The target is an acylphosphatase from Bacillota.

Target sequence: MNFFKKFQTKYPKNPISATTEPLPIGDEVRMHYRFTGLVQGVGFRVEMWRRAMNMKLTGWVKNNFDGSVDAELQGPRQRIEKLIQQMHEIPRIHIETMDCQEIPLQEESEFELLNY

Starting nanobody (VHH), numbered sequentially along the chain: DVQLVESGGGLVQAGGSLRLSCAASGFTFSSSFMYWGRQAPGKGREWVSGITPSGAITAYASSVKGRFTISRDNAKNTLYLQMNNLKPEDTALYYCVKANRFSSGRSDFDDASDYWGQGTQVTVSS

The predicted pose of the binder on its target:
Amino acid sequence: MNFFKKFQTKYPKNPISATTEPLPIGDEVRMHYRFTGLVQGVGFRVEMWRRAMNMKLTGWVKNNFDGSVDAELQGPRQRIEKLIQQMHEIPRIHIETMDCQEIPLQEESEFELLNY
Amino acid sequence: DVQLVESGGGLVQAGGSLRLSCAASGFTFSSSFMYWGRQAPGKGREWVSGITPSGAITAYASSVKGRFTISRDNAKNTLYLQMNNLKPEDTALYYCVKANRFSSGRSDFDDASDYWGQGTQVTVSS
Repeated sequence: MNFFKKFQTKYPKNPISATTEPLPIGDEVRMHYRFTGLVQGVGFRVEMWRRAMNMKLTGWVKNNFDGSVDAELQGPRQRIEKLIQQMHEIPRIHIETMDCQEIPLQEESEFELLNY
Repeated sequence: DVQLVESGGGLVQAGGSLRLSCAASGFTFSSSFMYWGRQAPGKGREWVSGITPSGAITAYASSVKGRFTISRDNAKNTLYLQMNNLKPEDTALYYCVKANRFSSGRSDFDDASDYWGQGTQVTVSS
């Protein structure tokens, strides 16, 4: 039986240089996002992973076959929205649409880069 | 009970400005997605602008982008729409909407789970 996760890629667990600003604090939420536009082949997943690690968020990000990107992010709401705002500001990434909604929390310890 | 009370509408000449407000109660405003919608005479409801719970991400219909600014004050449970350079085609009943999701496109605007206020009339004369 083949595992469906055979294309998962994990980055080192050491976070990229911490910001000097305090991380927002709050109760955890989990959010699902779908992005369309110029979002594949432009480093979207890596840029999200780096920010998620720095902000101590968990979840995953995945390219879809239709060219969109799905992601789930878990942690304090203000950190999640700050990360998403930062993704919109990356010049090589052009998000045309974003859909999001709150989903149930999950038990997890890391942020994963998922392949197709 | 969810309550959404819009205000700030009125009659204004083309090129003018108005600021709409929406006082929200009966739910945790700071955790909610919010929209402004409008309905012009003889037309269906139109999504105007949306905002995420923290206010960090906003989106606009192409017809108002660059002229309208959505914002929120979570300490006051209030949603705002600053409308500049108003045009006669902006004439509509404007609604504050509480939603369970956010979309920066126009799909899924009229979700059955959304809560709509009573609206405030904006009339733009030429």

All structures and binding effects here are computed rather than measured, so read each as a prediction.

## Step 1: T52K/P53R

In the binder's CDR2, Thr52 hydrogen-bonds to target Glu81, and Pro53 rests against target Arg77. How does T52K/P53R affect recognition of the target?

Prediction: Recognition suffers greatly, and the starting design remains the parent sequence. No reliable bound arrangement emerges. Two long, positive side chains may crowd this spot or repel target Arg77, but their effects cannot be separated.

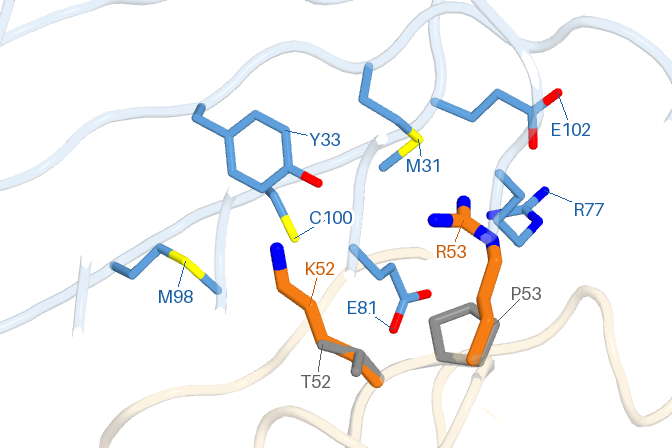
T52K/P53R overlaid on the parent pose near target Arg77 and Glu81, with old side chains gray, new ones orange and target residues blue. Each close-up shows one of several predicted models, with close polar atoms joined by dashes; some don't hold up in repeat predictions, and the text doesn't count them.

## Step 2: I57D/F102S

Binder Ile57 contacts target Ile84, Gln85, His88 and Met98. In CDR3, Phe102 lies against target Met98 and Cys100, sharing a backbone hydrogen bond with the latter. Does I57D/F102S strengthen the binder's hold?

Prediction: No, binding gets much weaker, and the pair is dropped. The binder cannot be placed with confidence, plausibly because small polar side chains replace two hydrophobic ones on a largely nonpolar patch.

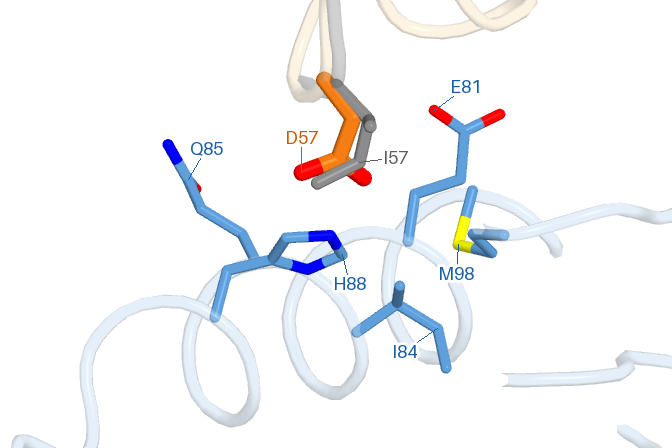
I57D overlaid on the parent pose near target Ile84, Gln85, His88 and Met98.

## Step 3: P53E

Binder Pro53 touches Arg77 on a target helix. Does P53E give better affinity than the parent sequence has?

Prediction: No, affinity is poorer, so proline stays. Glu53 forms a salt bridge with target Arg77 but also presses against the negative target Glu81. Binder Thr52 loses its hydrogen bond to that glutamate, Ser54 its packing against it, and Ile57 its contact with target Ile84. Repulsion and disturbed neighbours probably outweigh the new bridge.

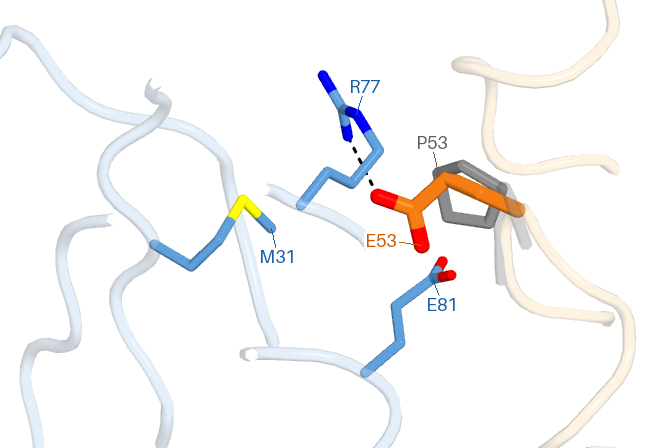
P53E beside target Met31, Arg77 and Glu81.

## Step 4: T52N/I57E

Binder Thr52 bonds to target Glu81, while Ile57 sits between the target's helix and its strand residue Met98. Should we expect T52N/I57E to leave binding intact, or change it?

Prediction: It changes binding much for the worse, and the parent sequence stands. There is no dependable complex to inspect. Burying a charge near target Ile84 and Met98 is a likely cost, although this step does not isolate it.

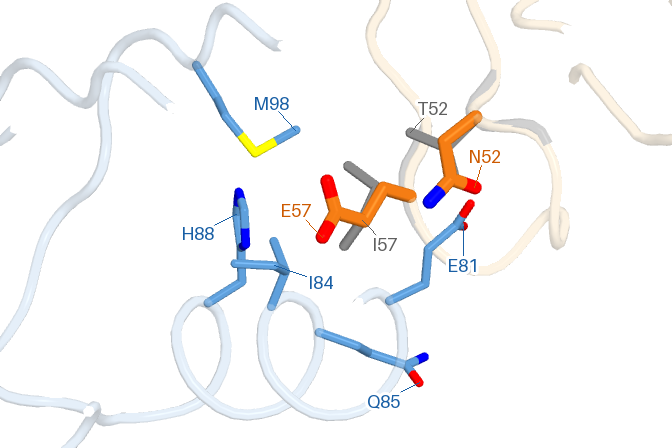
T52N/I57E overlaid on the parent pose near target Glu81, Ile84 and Met98.

## Step 5: S30R/S103R

Binder Ser30, in CDR1, only grazes target Arg77, and Ser103, in CDR3, hydrogen-bonds to target Asp99. What does S30R/S103R do to the interaction?

Prediction: It tightens the interaction, and both substitutions enter the parent sequence. Arg103 packs against target Asp99 and forms a salt bridge with it, and binder Arg101 gains a bridge to the same aspartate. Binder Ala56 adds a backbone hydrogen bond to target Gln85, while Ile57 loses contact with target His88. Since Arg30 remains peripheral, charge pairing in CDR3 is the likelier explanation, though neither substitution is tested alone.

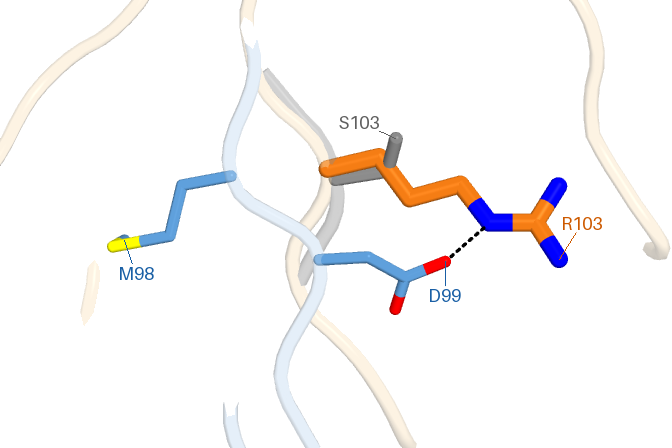
S103R near target Met98 and Asp99, with the earlier binder overlaid on the new pose.

## Step 6: S31W/R101Y/D110W

Binder Ser31 brushes target Arg77, and Asp110 makes no lasting contact. Binder Arg101 pairs with target Asp99 and both packs against and hydrogen-bonds to target Gln101. What is the effect of S31W/R101Y/D110W on recognition?

Prediction: Recognition suffers badly, and all three are discarded. No convincing binding position is found. Tyrosine cannot replace arginine's salt bridge, and the two bulky tryptophans may add problems of their own.

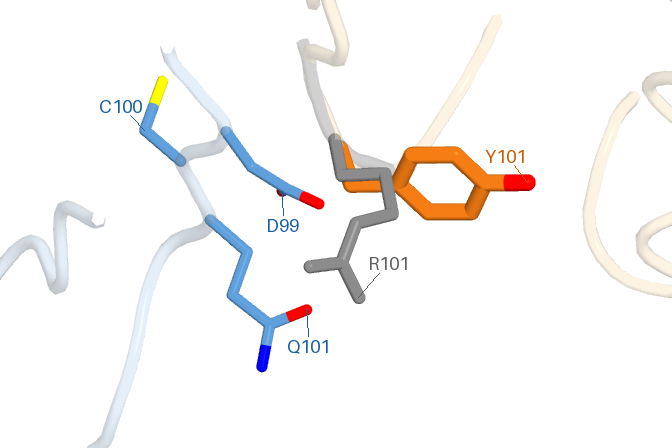
R101Y overlaid on the parent pose near target Asp99, Cys100 and Gln101.

## Step 7: A56L

Binder Ala56, in CDR2, makes a backbone hydrogen bond to target Gln85. Does A56L improve on the affinity of the parent sequence?

Prediction: Yes, affinity is better, and Leu56 is carried forward. It keeps that bond, adds a backbone bond to target Glu81, and lies against target Glu81 and Lys82. Even charged residues have nonpolar stems, which leucine probably covers better than alanine can.

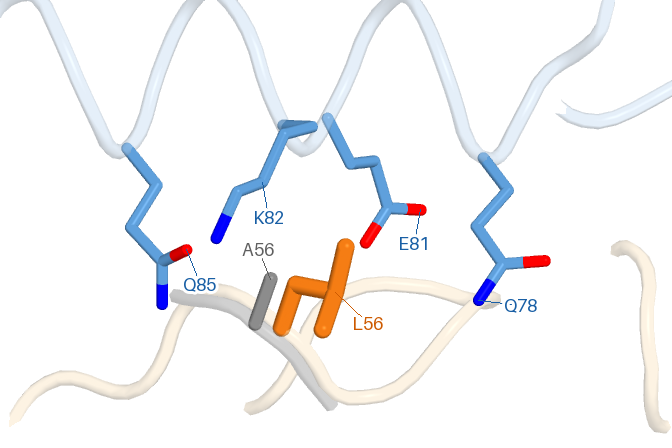
A56L among target Gln78, Glu81, Lys82 and Gln85.

## Step 8: S31Q/L56A

Binder Ser31 lightly touches target Arg77 and Glu102, while Leu56 engages target Glu81, Lys82 and Gln85. Does S31Q/L56A strengthen the hold on the target?

Prediction: No, binding gets far weaker, so Ser31 and Leu56 stay. Gln31 only skims target Arg77, and Ala56 retains just the backbone bond to target Gln85. Losing leucine's packing probably contributes, but the drop exceeds the previous step's gain, so Gln31 may also carry a cost.

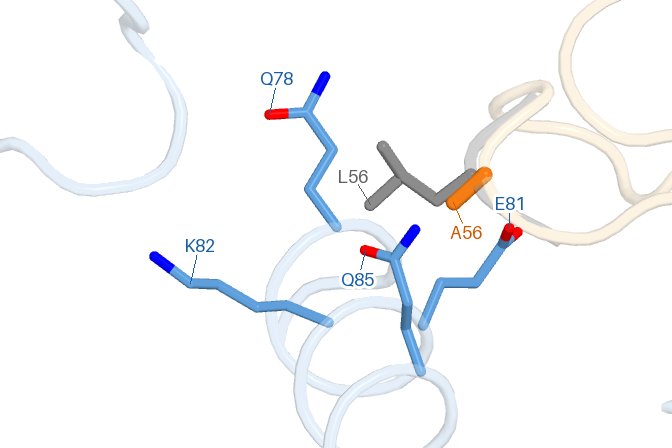
L56A among target Gln78, Glu81, Lys82 and Gln85.

## Step 9: R101K/F102D

Along a target strand, binder Arg101 holds target Asp99 and Gln101, and Phe102 covers target Met98 and Cys100. Should R101K/F102D leave binding intact, or change it?

Prediction: Binding changes sharply for the worse, and neither substitution is kept. The binder's placement becomes uncertain. Aspartate removes an aromatic surface and brings negative charge near target Asp99, while lysine keeps arginine's charge but may not reproduce its hydrogen bonding.

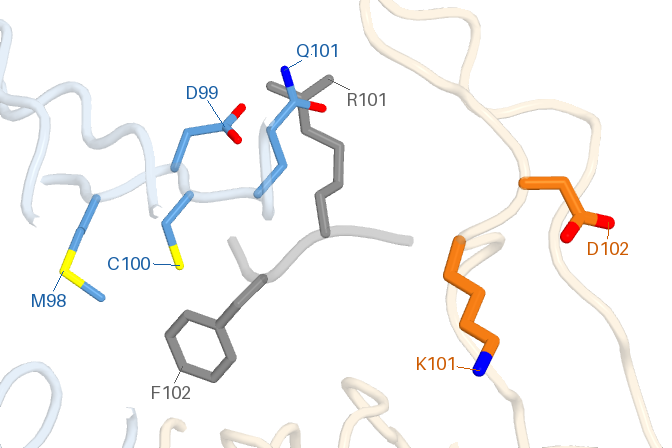
R101K/F102D overlaid on the parent pose along target Met98 to Gln101.

## Step 10: R30W/P53N/R103Y

Binder Arg30 scarcely reaches target Arg77, Pro53 leans on that residue, and Arg103 forms a salt bridge with target Asp99. What does R30W/P53N/R103Y do to the interaction?

Prediction: It loosens the interaction greatly, and the parent sequence is unchanged. Losing the salt bridge is a plausible cause, but without a trustworthy complex, any of the three substitutions could be responsible.

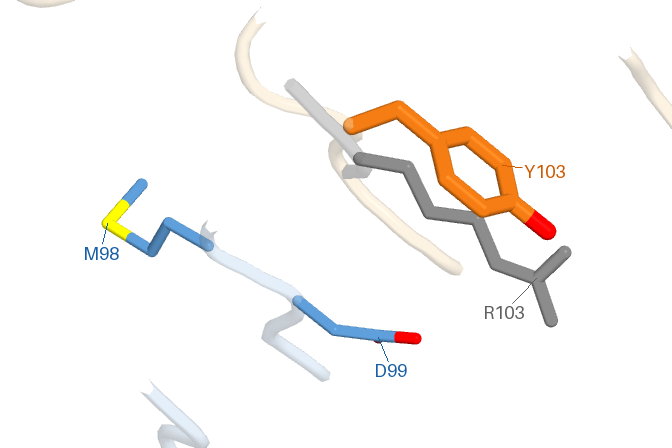
R103Y overlaid on the parent pose near target Met98 and Asp99.

## Step 11: P53S/S54Y/N100R

Binder Pro53 contacts target Arg77, and Ser54 touches target Gln78 and Glu81, bonding to the latter through both backbone and side chain. In CDR3, Asn100 just reaches target Gln101. How does P53S/S54Y/N100R affect recognition?

Prediction: Recognition improves, and all three join the parent sequence. Ser53 and Tyr54 each make a backbone hydrogen bond to target Glu81, and the tyrosine spreads over target Arg77, Gln78 and Glu81. Arg100 hydrogen-bonds to target Gln101, which binder Phe33 no longer packs against, and binder Ser31 gains a backbone bond to target Arg77. Broader helix coverage and new hydrogen bonds may both help, so the credit belongs to the set.

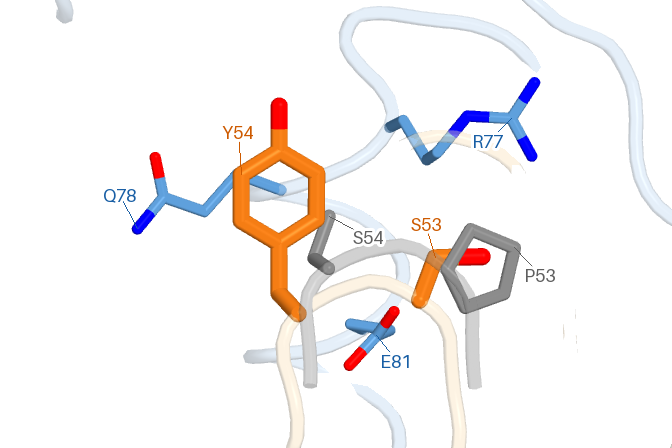
P53S/S54Y beside target Arg77, Gln78 and Glu81.

## Step 12: G55K

Binder Gly55, in CDR2, makes only glancing contact with target Glu81. Does G55K give better affinity than the parent sequence has?

Prediction: No, affinity is far poorer, and glycine stays. Lys55 forms no salt bridge with target Glu81, and binder Ser31 loses its backbone bond to target Arg77. These contacts hardly explain so large a drop. The loop may need a backbone shape that glycine adopts more easily.

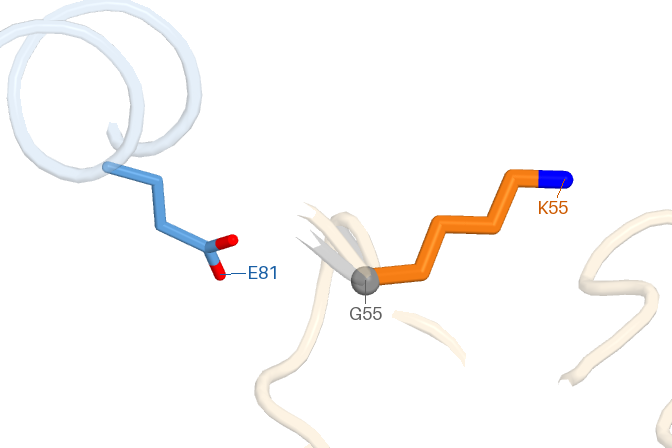
G55K beside target Glu81.

## Step 13: S31K

Binder Ser31 hydrogen-bonds through its backbone to target Arg77. Does S31K strengthen the binder's hold?

Prediction: No, binding stays roughly where it was, and Ser31 is retained. Lys31 keeps the backbone bond, packs against target Asp27 and Arg77, and forms a salt bridge with that aspartate. The cost of ordering a flexible side chain and displacing its water may cancel the benefit.

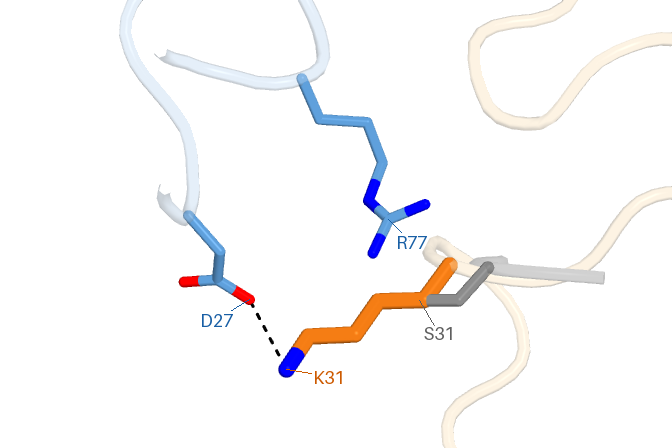
S31K beside target Asp27 and Arg77.

## Step 14: S31K/T52N/S104I

Binder Ser31 bonds to target Arg77, and Thr52 touches and bonds to target Glu81. In CDR3, Ser104 bonds to the backbone of target Met98 through both its backbone and side chain. Should we expect S31K/T52N/S104I to preserve binding, or change it?

Prediction: Binding is left about intact, and the parent sequence stays. Lys31 and Asn52 each touch and bond to the same partner as before. Ile104 keeps the backbone bond and trades the side-chain bond for packing against target Met98. Binder Ser53 gains a bond to target Glu81 as Leu56 loses one, and Ile57 parts from target Met98. Gains and losses seem to balance, and the tolerance of Asn52 points toward I57E as the main problem in step 4.

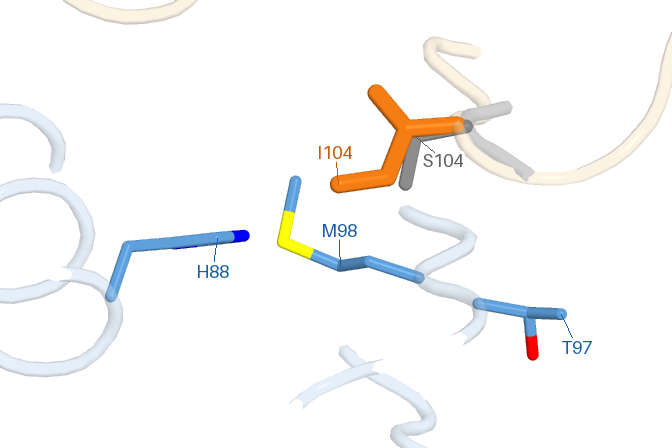
S104I near target His88, Thr97 and Met98.

## Step 15: T52N/S104I/D108N

Binder Thr52 and Ser104 bond to target Glu81 and Met98 respectively, while Asp108, in CDR3, has no consistent partner. What does T52N/S104I/D108N do to the interaction?

Prediction: Nothing notable; the interaction holds, and the substitutions are not adopted. Asn52 keeps threonine's contacts, Ile104 keeps its backbone bond and touches target Thr9 and Met98, and Asn108 stays unengaged. Binder Ser53, Leu56 and Ile57 change contacts as in step 14, again suggesting an even trade.

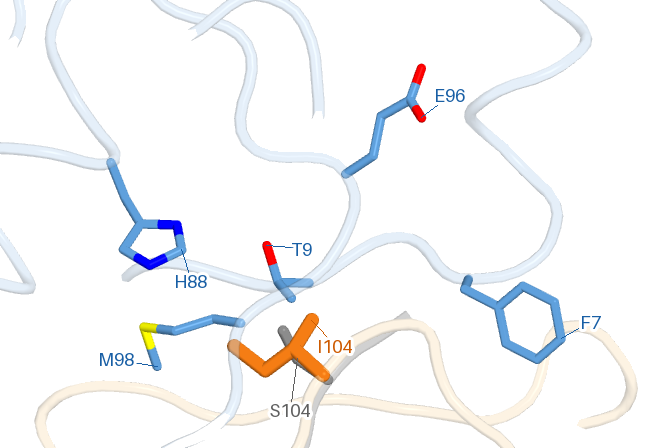
S104I near target Thr9, His88 and Met98, with the earlier binder overlaid on the new pose.

## What the predictions favor

The best design comes from step 11. It carries S30R/P53S/S54Y/A56L/N100R/S103R and is predicted to bind far better than the starting nanobody, with a confidently modelled interface.

Final sequence: DVQLVESGGGLVQAGGSLRLSCAASGFTFRSSFMYWGRQAPGKGREWVSGITSYGLITAYASSVKGRFTISRDNAKNTLYLQMNNLKPEDTALYYCVKARRFRSGRSDFDDASDYWGQGTQVTVSS

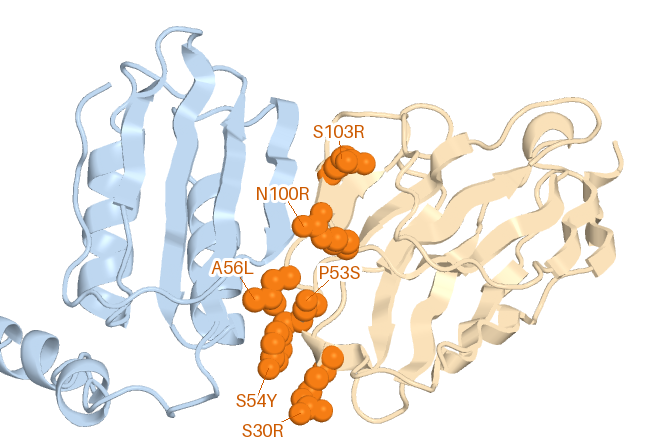
The whole final complex, with the target pale blue, the binder pale orange and side chains that differ from the start shown as orange spheres.

Against the target helix, the predictions favor a CDR2 that surrounds target Glu81 with hydrogen bonds and covers the nearby surface. In the binder, this means neutral, polar threonine or asparagine at 52, Ser53 together with aromatic Tyr54, glycine at 55, and hydrophobic Leu56 and Ile57. Only Leu56 has its gain isolated by a single substitution.

Along the target strands, they favor binder Phe33 and Phe102 over target Met31, Met98 and Cys100, with binder arginines at 100, 101 and 103 facing target Asp99 and Gln101. Binder positions 102 and 104 supply backbone pairing, which either serine or isoleucine maintains at 104.

The predictions argue against glutamate at binder position 53 and lysine at 55. Combined substitutions also warn against acidic or small polar replacements for Ile57 and Phe102, and against removing the arginines that pair with target Asp99. An added salt bridge alone, as at binder position 31, does not ensure better predicted binding.